# Reading a minibinder interface through its mutations

The target was a CENP-V/GFA domain-containing protein from Pontibacterium.

Target sequence: MSQHSGRRYCGQCHCGNIKYQFETERVLDARNSRECQCEFCLMHRNLYQSDPDGKLVIDVGDAQQLNAYQFGHKTANFLICRNCGVMPVVTSEIDGQLYAVINVNCLQPRLVLAEGESVVPMVFSDEKVGPRLARRKKNWIADVTLTQNIGL

Starting binder sequence: KKEVRLEIYKFLQRLFNDDDDFLIDAWNEGQEQYGNKESEFADKISKLEAREKNIAYMFLYIIKNSKDEETREKAIELLKLLLQ

Modelled complex:
Amino acid sequence: MSQHSGRRYCGQCHCGNIKYQFETERVLDARNSRECQCEFCLMHRNLYQSDPDGKLVIDVGDAQQLNAYQFGHKTANFLICRNCGVMPVVTSEIDGQLYAVINVNCLQPRLVLAEGESVVPMVFSDEKVGPRLARRKKNWIADVTLTQNIGL
Amino acid sequence: KKEVRLEIYKFLQRLFNDDDDFLIDAWNEGQEQYGNKESEFADKISKLEAREKNIAYMFLYIIKNSKDEETREKAIELLKLLLQ
């Protein structure tokens, strides 16, 4: 019987300034991607996955090219590369701990969605701040390291 | 219809928050268990677009497999609205 072991999924923005390594015991499946239906996420066509038991390492090569964009309740940072415009990761700091989801469109190689398959639509528009943070603490990646090169 | 679609998507968010493994199982297994089977709904489901088809199959899975009566009843309600 084959042993299940941790898997490593690597992704980045288009120019490579924002990179991530996601370690999880899950086999990521394109069908399990979550598509947030809010206007911002629909403009970007972002598809999110996470694992509360996984580990995420985010590396930003040039911190001056990082845009930590916020909107709405401003409880999350959408990490957008200023150079290429691609958004690989969303983070949220809750009670001193960093949580995250990855944009799986940034994976290399990308996940394959077969003809006739679809992703999971999600709507969060009625969610208050408290329940929103609780959901992230339950479902988002909870072991997150963000490293930025500030030219030192 | 936009209003029905919005209510369905809010329901998916609540299921995911309550039990993400169950929602993912319903999403994946619904297609596999019901995707090519004859049922009283098969003709109406076949006319839906891909995402809505998978939603309908997921509802059938939830109706059969959820241990929570309120969840099963909501899935029935939303499936009927989707197939109108």
């Amino acid at each position: 019987m084959s042993q299940h072991s941790g898997r490593r999924y690597c992704g980045q923005c288009h120019c490579g300034n924002i990179k991530y390594q996601f370690e999880t015991e899950r086999v990521l499946d394109a069908r399990n991607s979550r598509e947030c239906q809010c206007e911002f996420c629909l403009m970007h066509r972002n598809l999110y996955q996470s694992d509360p038991d996984g580990k995420l390492v985010i590396d930003v090569g040039d911190a001056q090219q990082l845009n930590a964009y916020q909107f709405g309740h401003k409880t999350a940072n959408f990490l957008i590369c200023r150079n290429c415009g691609v958004m690989p990761v969303v983070t949220s700091e809750i009670d001193g701990q960093l949580y995250a989801v990855i944009n799986v469109n940034c994976l290399q190689p990308r996940l394959v969605l077969a003809e006739g398959e679809s992703v999971v639509p999600m709507v969060f528009s009625d969610e208050k701040v408290g329940p929103r943070l609780a959901r992230r603490k339950k479902n988002w990646i909870a072991d997150v390291t963000l490293t930025q090169n500030i030219g030192l | 219809k936009k209003e029905v679609r919005l209510e369905i998507y809010k329901f998916l968010q609540r299921l995911f928050n309550d039990d993400d493994d169950f929602l993912i199982d319903a999403w994946n297994e619904g297609q596999e268990q019901y995707g090519n089977k004859e049922s009283e709904f098969a003709d109406k489901i076949s006319k839906l677009e891909a995402r809505e088809k998978n939603i309908a199959y997921m509802f059938l899975y939830i109706i059969k497999n959820s241990k929570d009566e309120e969840t099963r009843e909501k899935a029935i309600e939303l499936l009927k609205l989707l197939l109108q």

All structures and binding effects described here came from prediction rather than measurement.

## 1. Asp18→Asn/Ile24→Val

The first step looked at Asp18→Asn/Ile24→Val, and the predicted call was much reduced binding. In the starting binder, the backbone of Asp18, in helix 1, hydrogen-bonded to target Lys138, while Ile24, in helix 2, rested against target Asn32. The variant had no reliable bound structure. Removing a charge or trimming a methyl group could each have mattered, and the pair could not be separated. The starting design remained the incumbent, the best so far.

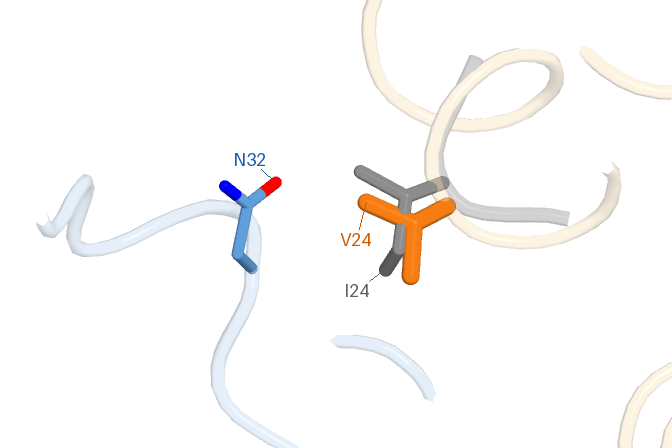
Ile24→Val beside target Asn32, with the old side chain in gray, the new one in orange and target residues in blue. In every panel, a dashed line is a polar contact in that particular model; some don't hold up in repeat predictions, and the text doesn't count them.

## 2. Ile55→Ala

Predicted affinity for the Ile55→Ala variant fell steeply. Ile55, in helix 4, only grazed target Pro121, yet without it no convincing complex emerged. So small a contact hardly explained the loss. The bulky hydrophobic side chain may instead have supported the binder's own helix packing. The mutation was discarded.

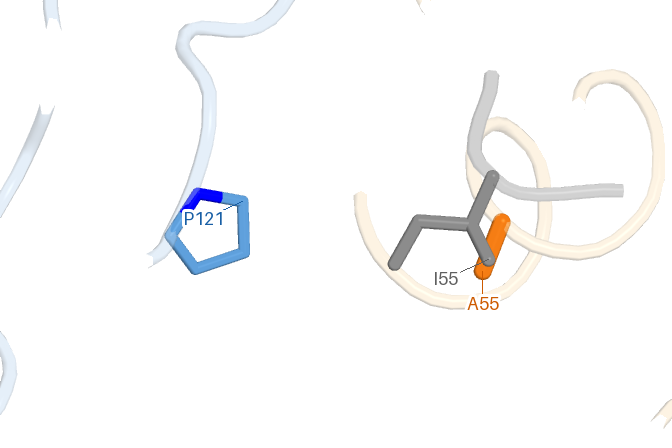
Ile55→Ala near target Pro121.

## 3. Gln31→Phe/Lys44→Glu

Next came Gln31→Phe/Lys44→Glu, which gave a tighter predicted binder than the incumbent. Gln31, in helix 2, had made no lasting contact, whereas Phe31 lay against Gly116 and Glu117 in a target loop. Glycine leaves its backbone exposed, which can suit a flat aromatic ring. Position 44, in helix 3, stayed clear of the target. The ring was the likelier contributor, though it was not tested alone, and both mutations were carried forward.

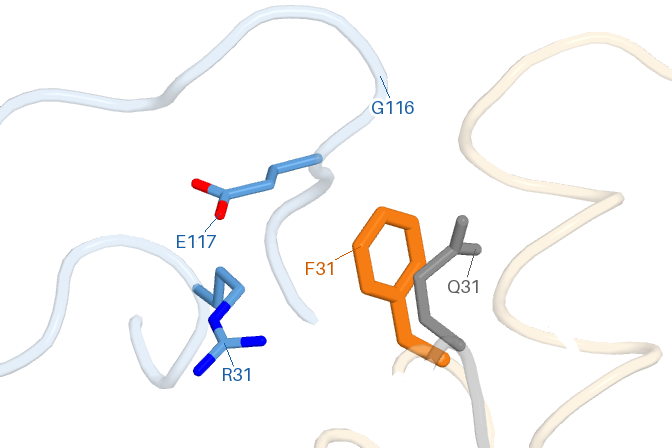
Gln31→Phe with target Arg31, Gly116 and Glu117.

## 4. Asn28→Ile/Arg51→Ile

When the binder took on Asn28→Ile/Arg51→Ile, the result was a large predicted loss of binding. Asn28, in helix 2, had touched target Arg31 and hydrogen-bonded to target Asn32. Arg51, in helix 4, had formed a salt bridge with target Glu35 and leaned on Pro121. Isoleucine's side chain could supply neither polar interaction, which may be why no dependable pose was found. The incumbent stayed.

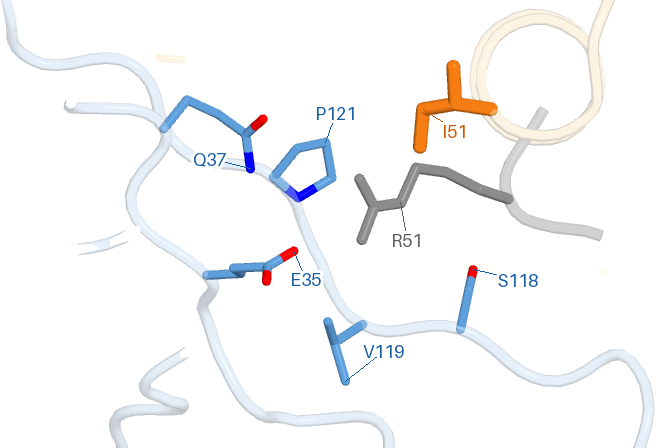
Arg51→Ile among target Glu35, Gln37 and Pro121.

## 5. Asp20→Lys

The Asp20→Lys variant seemed, by prediction, to bind far less strongly than the incumbent. Asp20, in helix 2, had formed a salt bridge with target Arg26, and lysine reversed its charge. The variant could not be placed on the target with confidence. This particular binder may have depended on that bridge, although no trustworthy structure was available to check the idea. Asp20 was retained.

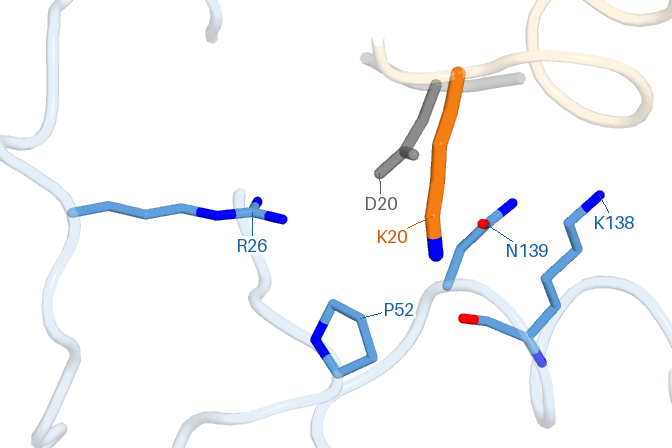
Asp20→Lys laid onto the earlier design's pose, near target Arg26, Pro52, Lys138 and Asn139.

## 6. Phe31→Leu/Arg51→Leu

Grafting Phe31→Leu/Arg51→Leu onto the incumbent loosened its predicted grip. Leu31 merely brushed the target's Gly116–Ser118 stretch, where the ring had packed. Leu51 kept the contact with target Pro121 but could not pair with Glu35.

The binder also shifted. Its Asp20 gained a salt bridge with target Arg34, while its Phe16 lost touch with that arginine and its Leu12 left target Pro121. The new contacts apparently did not make up for the old, and neither mutation was kept.

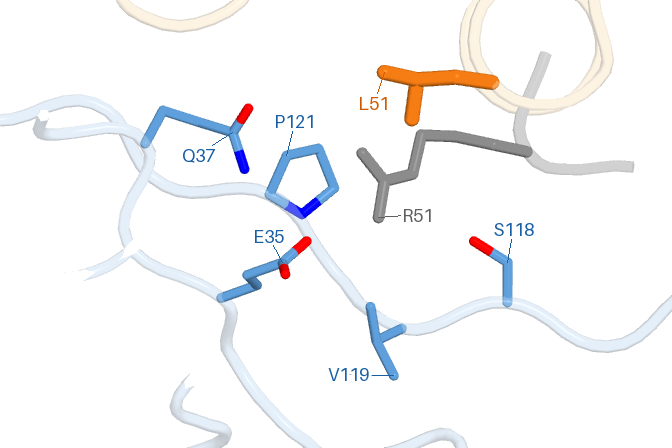
Arg51→Leu with target Glu35, Ser118 and Pro121.

## 7. Phe16→Tyr/Gly35→Lys

This step looked at Phe16→Tyr/Gly35→Lys, and the predicted call was greatly enhanced binding. Phe16, in helix 1, had nestled against target Arg34, Met122 and Asn139. Tyrosine preserved that packing and added a hydrogen bond to Arg34, as a hydroxyl-bearing ring can in a partly polar site.

Binder loop position 35 had no stable contact before or after, and binder Glu32 now lay near the similarly charged target Glu117. The hydrogen bond was a plausible source of the gain, but an indirect effect of Lys35 could not be excluded. The double mutant became the incumbent.

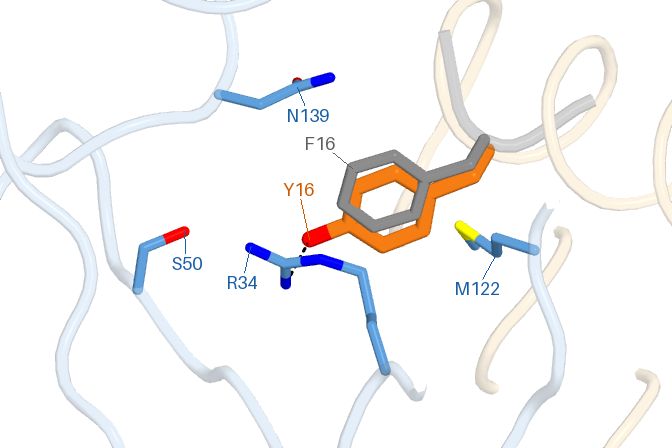
Phe16→Tyr with target Arg34, Ser50, Met122 and Asn139.

## 8. Tyr9→Phe/Trp27→Glu

Predicted affinity for the Tyr9→Phe/Trp27→Glu variant dropped sharply. Tyr9, in helix 1, had contacted target Gln37 and Pro121–Val123. Trp27, in helix 2, had covered target Ser118–Pro121 and hydrogen-bonded to the backbone at target Arg31 and Ser118. No credible complex remained. Phenylalanine removed only a hydroxyl, whereas glutamate replaced a broad ring and hydrogen-bond donor with a negative charge, making it the stronger suspect. Both were rejected.

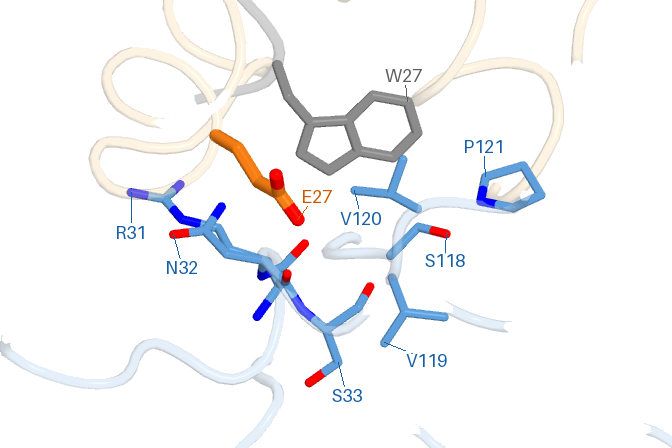
Trp27→Glu laid onto the earlier design's pose, near target Arg31 and Ser118–Pro121.

## 9. Asp20→Lys

It was Asp20→Lys that was evaluated again, now alongside Tyr16 and Lys35, and the result was a tighter predicted binder than the incumbent. Lys20 gave up the salt bridge and sat near the positive charge of target Arg26, but it packed against target Pro52. Binder Tyr9 gained a backbone-to-backbone hydrogen bond with target Val123, Leu12 reached target Val120, and Asn17 hydrogen-bonded to target Asn139. Trp27 lost contact with target Pro121.

The same mutation had been heavily penalized in step 5. Perhaps the mutations from step 7 secured the binder enough for it to trade the bridge for these contacts. Lys20 was carried forward.

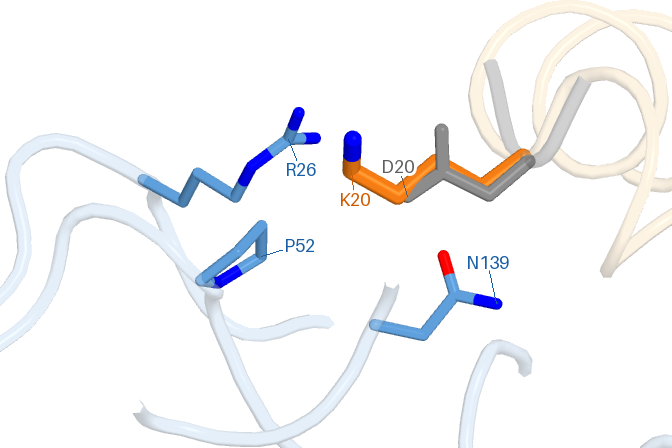
Asp20→Lys with target Arg26, Pro52 and Asn139.

## 10. Arg14→Tyr/Arg51→Asn

Giving the binder Arg14→Tyr/Arg51→Asn brought a large predicted loss of binding. Position 14, in helix 1, engaged the target with neither side chain. Short, neutral Asn51 lost the bridge to target Glu35 and only skimmed Ser118 and Pro121.

Binder Trp27 regained target Pro121 and Asn54 hydrogen-bonded to target Ser118, but Tyr9 and Lys10 gave up interactions along target Met122–Val123. Arginine's reach and charge were probably missed at position 51. The incumbent was unchanged.

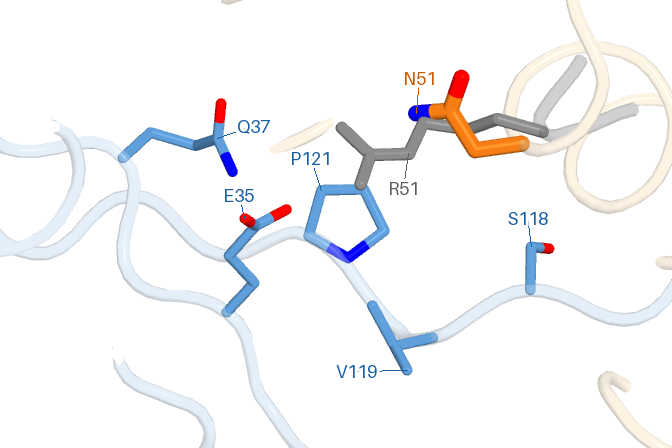
Arg51→Asn with target Glu35, Ser118 and Pro121.

## 11. Leu6→Glu/Trp27→Tyr/Phe31→Lys/Lys37→Ser

The Leu6→Glu/Trp27→Tyr/Phe31→Lys/Lys37→Ser variant appeared in the prediction to bind much less strongly than the incumbent. Leu6, in helix 1, had packed against target Val123, and Trp27 and Phe31 had together covered target Gly116–Val120. Lys37, in a binder loop, had no persistent contact. Charges replaced Leu6 and Phe31 while the ring at 27 shrank, and no reliable pose survived. Lost packing was a reasonable explanation, but no single mutation could be blamed. The set was dropped.

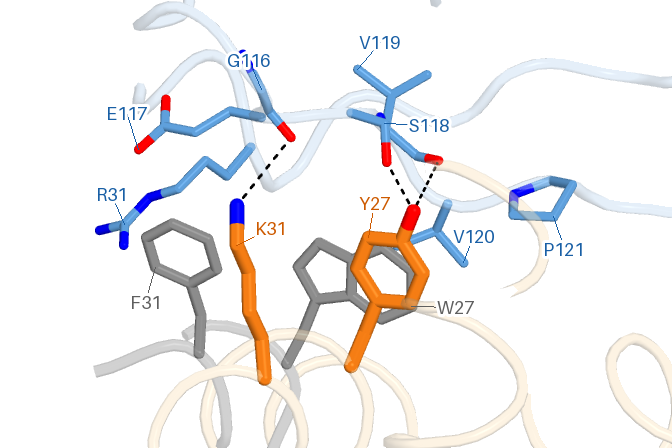
Trp27→Tyr/Phe31→Lys beside target Arg31 and Gly116–Pro121.

## 12. Lys37→Ser/Ser39→Gly/Glu49→Asp/Glu52→Asp

Grafting Lys37→Ser/Ser39→Gly/Glu49→Asp/Glu52→Asp onto the incumbent improved its predicted grip. Positions 37, 39 and 49 lay in binder loops, and 52 in helix 4. None held a contact with the target before or after, so the interface did not explain the gain. Changes in loop geometry or helix capping were possibilities only. All four mutations passed into the new incumbent.

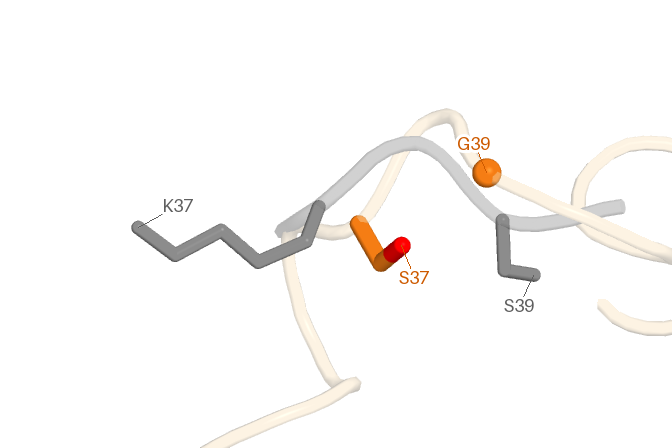
Lys37→Ser/Ser39→Gly, with no target residue near enough to be drawn.

## 13. Lys20→Asp/Phe31→Asp/Lys35→Ala/Asn54→Gln

For Lys20→Asp/Phe31→Asp/Lys35→Ala/Asn54→Gln, the predicted call was much reduced binding. Asp20 restored its bridge with target Arg26, but binder Asp21 lost its own bridge to that residue. Asp31 abandoned target Gly116 and Glu117, plausibly because a small acid neither replaced the ring nor suited a neighboring glutamate. Ala35, like Lys35, stayed out of contact.

In helix 4, Asn54 had hydrogen-bonded to the backbone of target Gly116 and packed against Glu117 and Ser118. The longer glutamine bonded to the Ser118 backbone instead. A poorer fit to this loop may have driven the loss, and the incumbent stood.

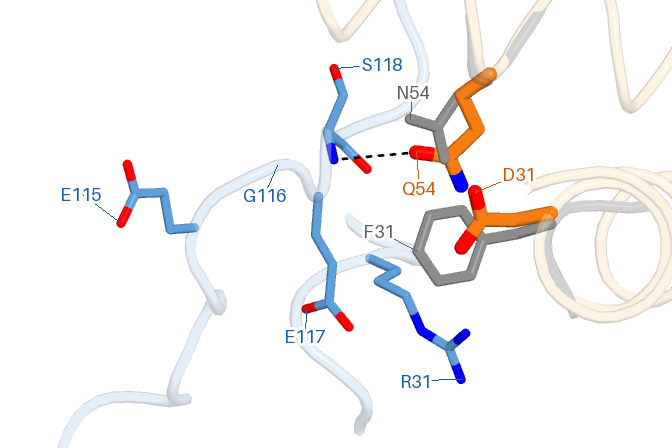
Asn54→Gln/Phe31→Asp with target Arg31 and Glu115–Ser118.

## 14. Gln13→Thr/Lys20→Asp

Predicted affinity for the Gln13→Thr/Lys20→Asp variant stayed about the same. Gln13, in helix 1, had touched target Met122 and Phe124 and hydrogen-bonded to Glu127. The shorter threonine kept that packing, added Val123, and bonded to the Val123 backbone instead. Asp20 exchanged target Pro52 for the Arg26 bridge.

Binder Tyr16 gained contacts, including target Phe124 and Arg135, while Tyr9 lost its backbone bond to target Val123. Gains and losses seemed to balance, so the incumbent was kept.

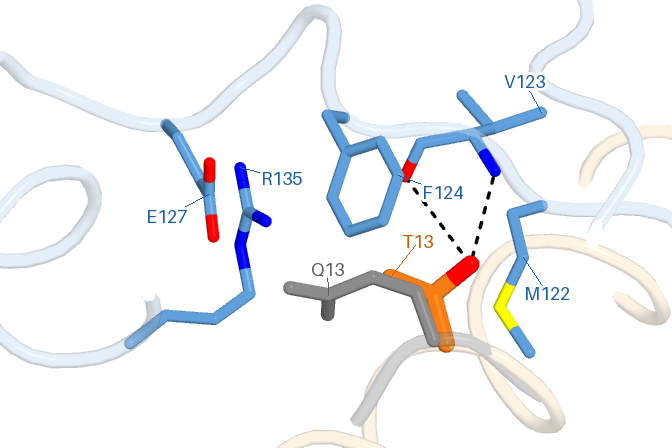
Gln13→Thr with target Met122, Val123, Phe124 and Glu127.

## 15. Asn17→Glu/Lys20→Met/Leu23→Met/Phe31→Pro

The combination Asn17→Glu/Lys20→Met/Leu23→Met/Phe31→Pro gave a looser predicted binder than the incumbent. Glu17, in helix 1, retained contacts with target Arg135 and Lys138, but lost the hydrogen bond to Asn139 and brought negative charge near target Glu127. Met20 still touched target Pro52, and Met23, in helix 2, packed against target Val120, which leucine had only grazed.

Pro31 lost the ring's contacts and may have distorted helix 2. Binder Asn28 and Asn54 also lost hydrogen bonds to target Arg31 and Gly116, respectively. These costs apparently outweighed the added packing, and nothing was carried forward.

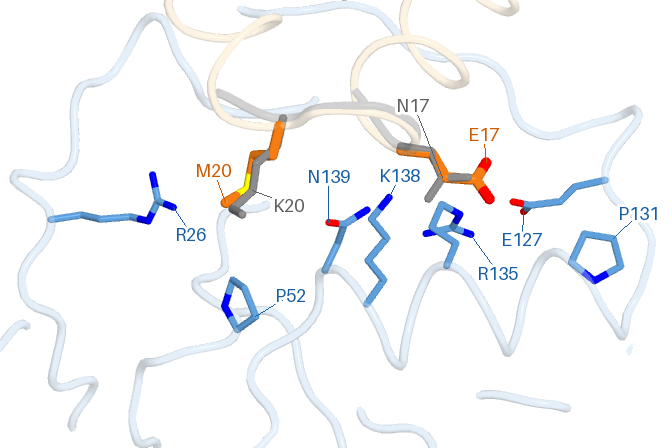
Asn17→Glu/Lys20→Met with target Arg26, Pro52, Glu127, Arg135 and Asn139.

## 16. Ala50→Thr/Arg51→Tyr

When the binder took on Ala50→Thr/Arg51→Tyr, the result was a severe predicted loss of binding. Ala50, in helix 4, had lightly touched target Gly116 and Ser118, where a branched threonine might have been crowded. Tyrosine offered bulk but no positive charge for target Glu35. The variant yielded no trustworthy complex, and the incumbent remained.

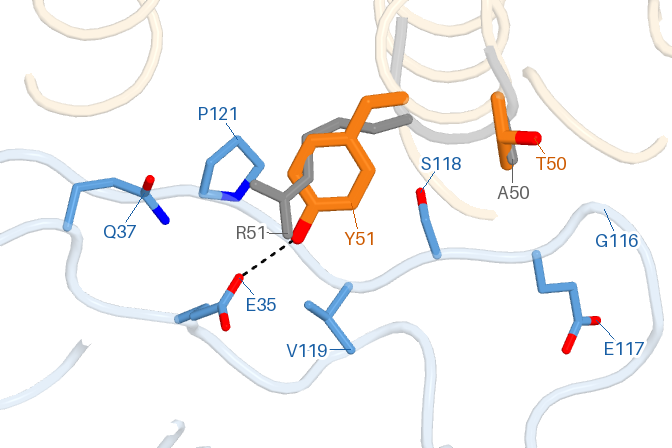
Arg51→Tyr/Ala50→Thr with target Glu35, Gly116, Ser118 and Pro121.

## The resulting design

The best design was the incumbent from step 12. It carried Phe16→Tyr/Asp20→Lys/Gln31→Phe/Gly35→Lys/Lys37→Ser/Ser39→Gly/Lys44→Glu/Glu49→Asp/Glu52→Asp and was predicted to bind far better than the starting design, with a confidently modelled interface.

Final binder sequence: KKEVRLEIYKFLQRLYNDDKDFLIDAWNEGFEQYKNSEGEFADEISKLDARDKNIAYMFLYIIKNSKDEETREKAIELLKLLLQ

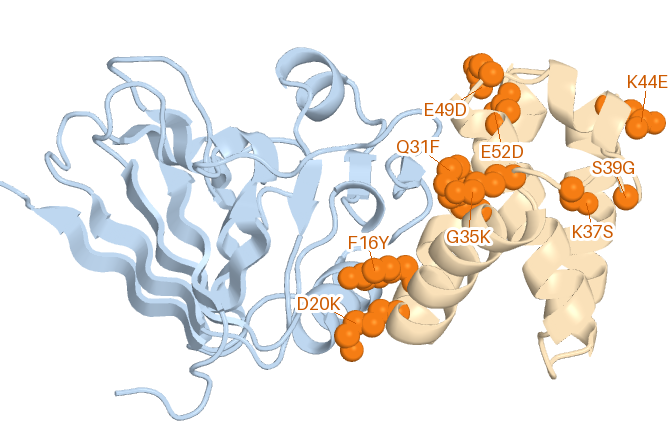
The final complex, with the target in pale blue, the binder in pale orange and side chains that differ from the start as orange spheres.

## What this target wants from a binder

The predictions favored broad coverage of the target's Gly116–Phe124 stretch. Binder Leu6, Tyr9, Leu12 and Gln13 packed along one end, while Trp27 and Phe31 supplied large aromatic surfaces at the other. At binder position 16, the favored designs had a ring able to hydrogen-bond to target Arg34.

Polar contacts surrounded this packing. Binder Arg51 paired with target Glu35, Lys10 with target Asp126, and Asp21 with target Arg26. Asparagines at binder positions 17, 28 and 54 supplied short, neutral hydrogen-bonding groups.

The predictions argued against cutting Ile55 down to alanine. Every variant that replaced Arg51, Trp27 or Phe31 also fared worse, although each carried other mutations, so smaller or charged substitutes for the rings and neutral substitutes for the arginine looked best avoided. Position 20 had no fixed preference: lysine was favored or disfavored depending on the rest of the binder.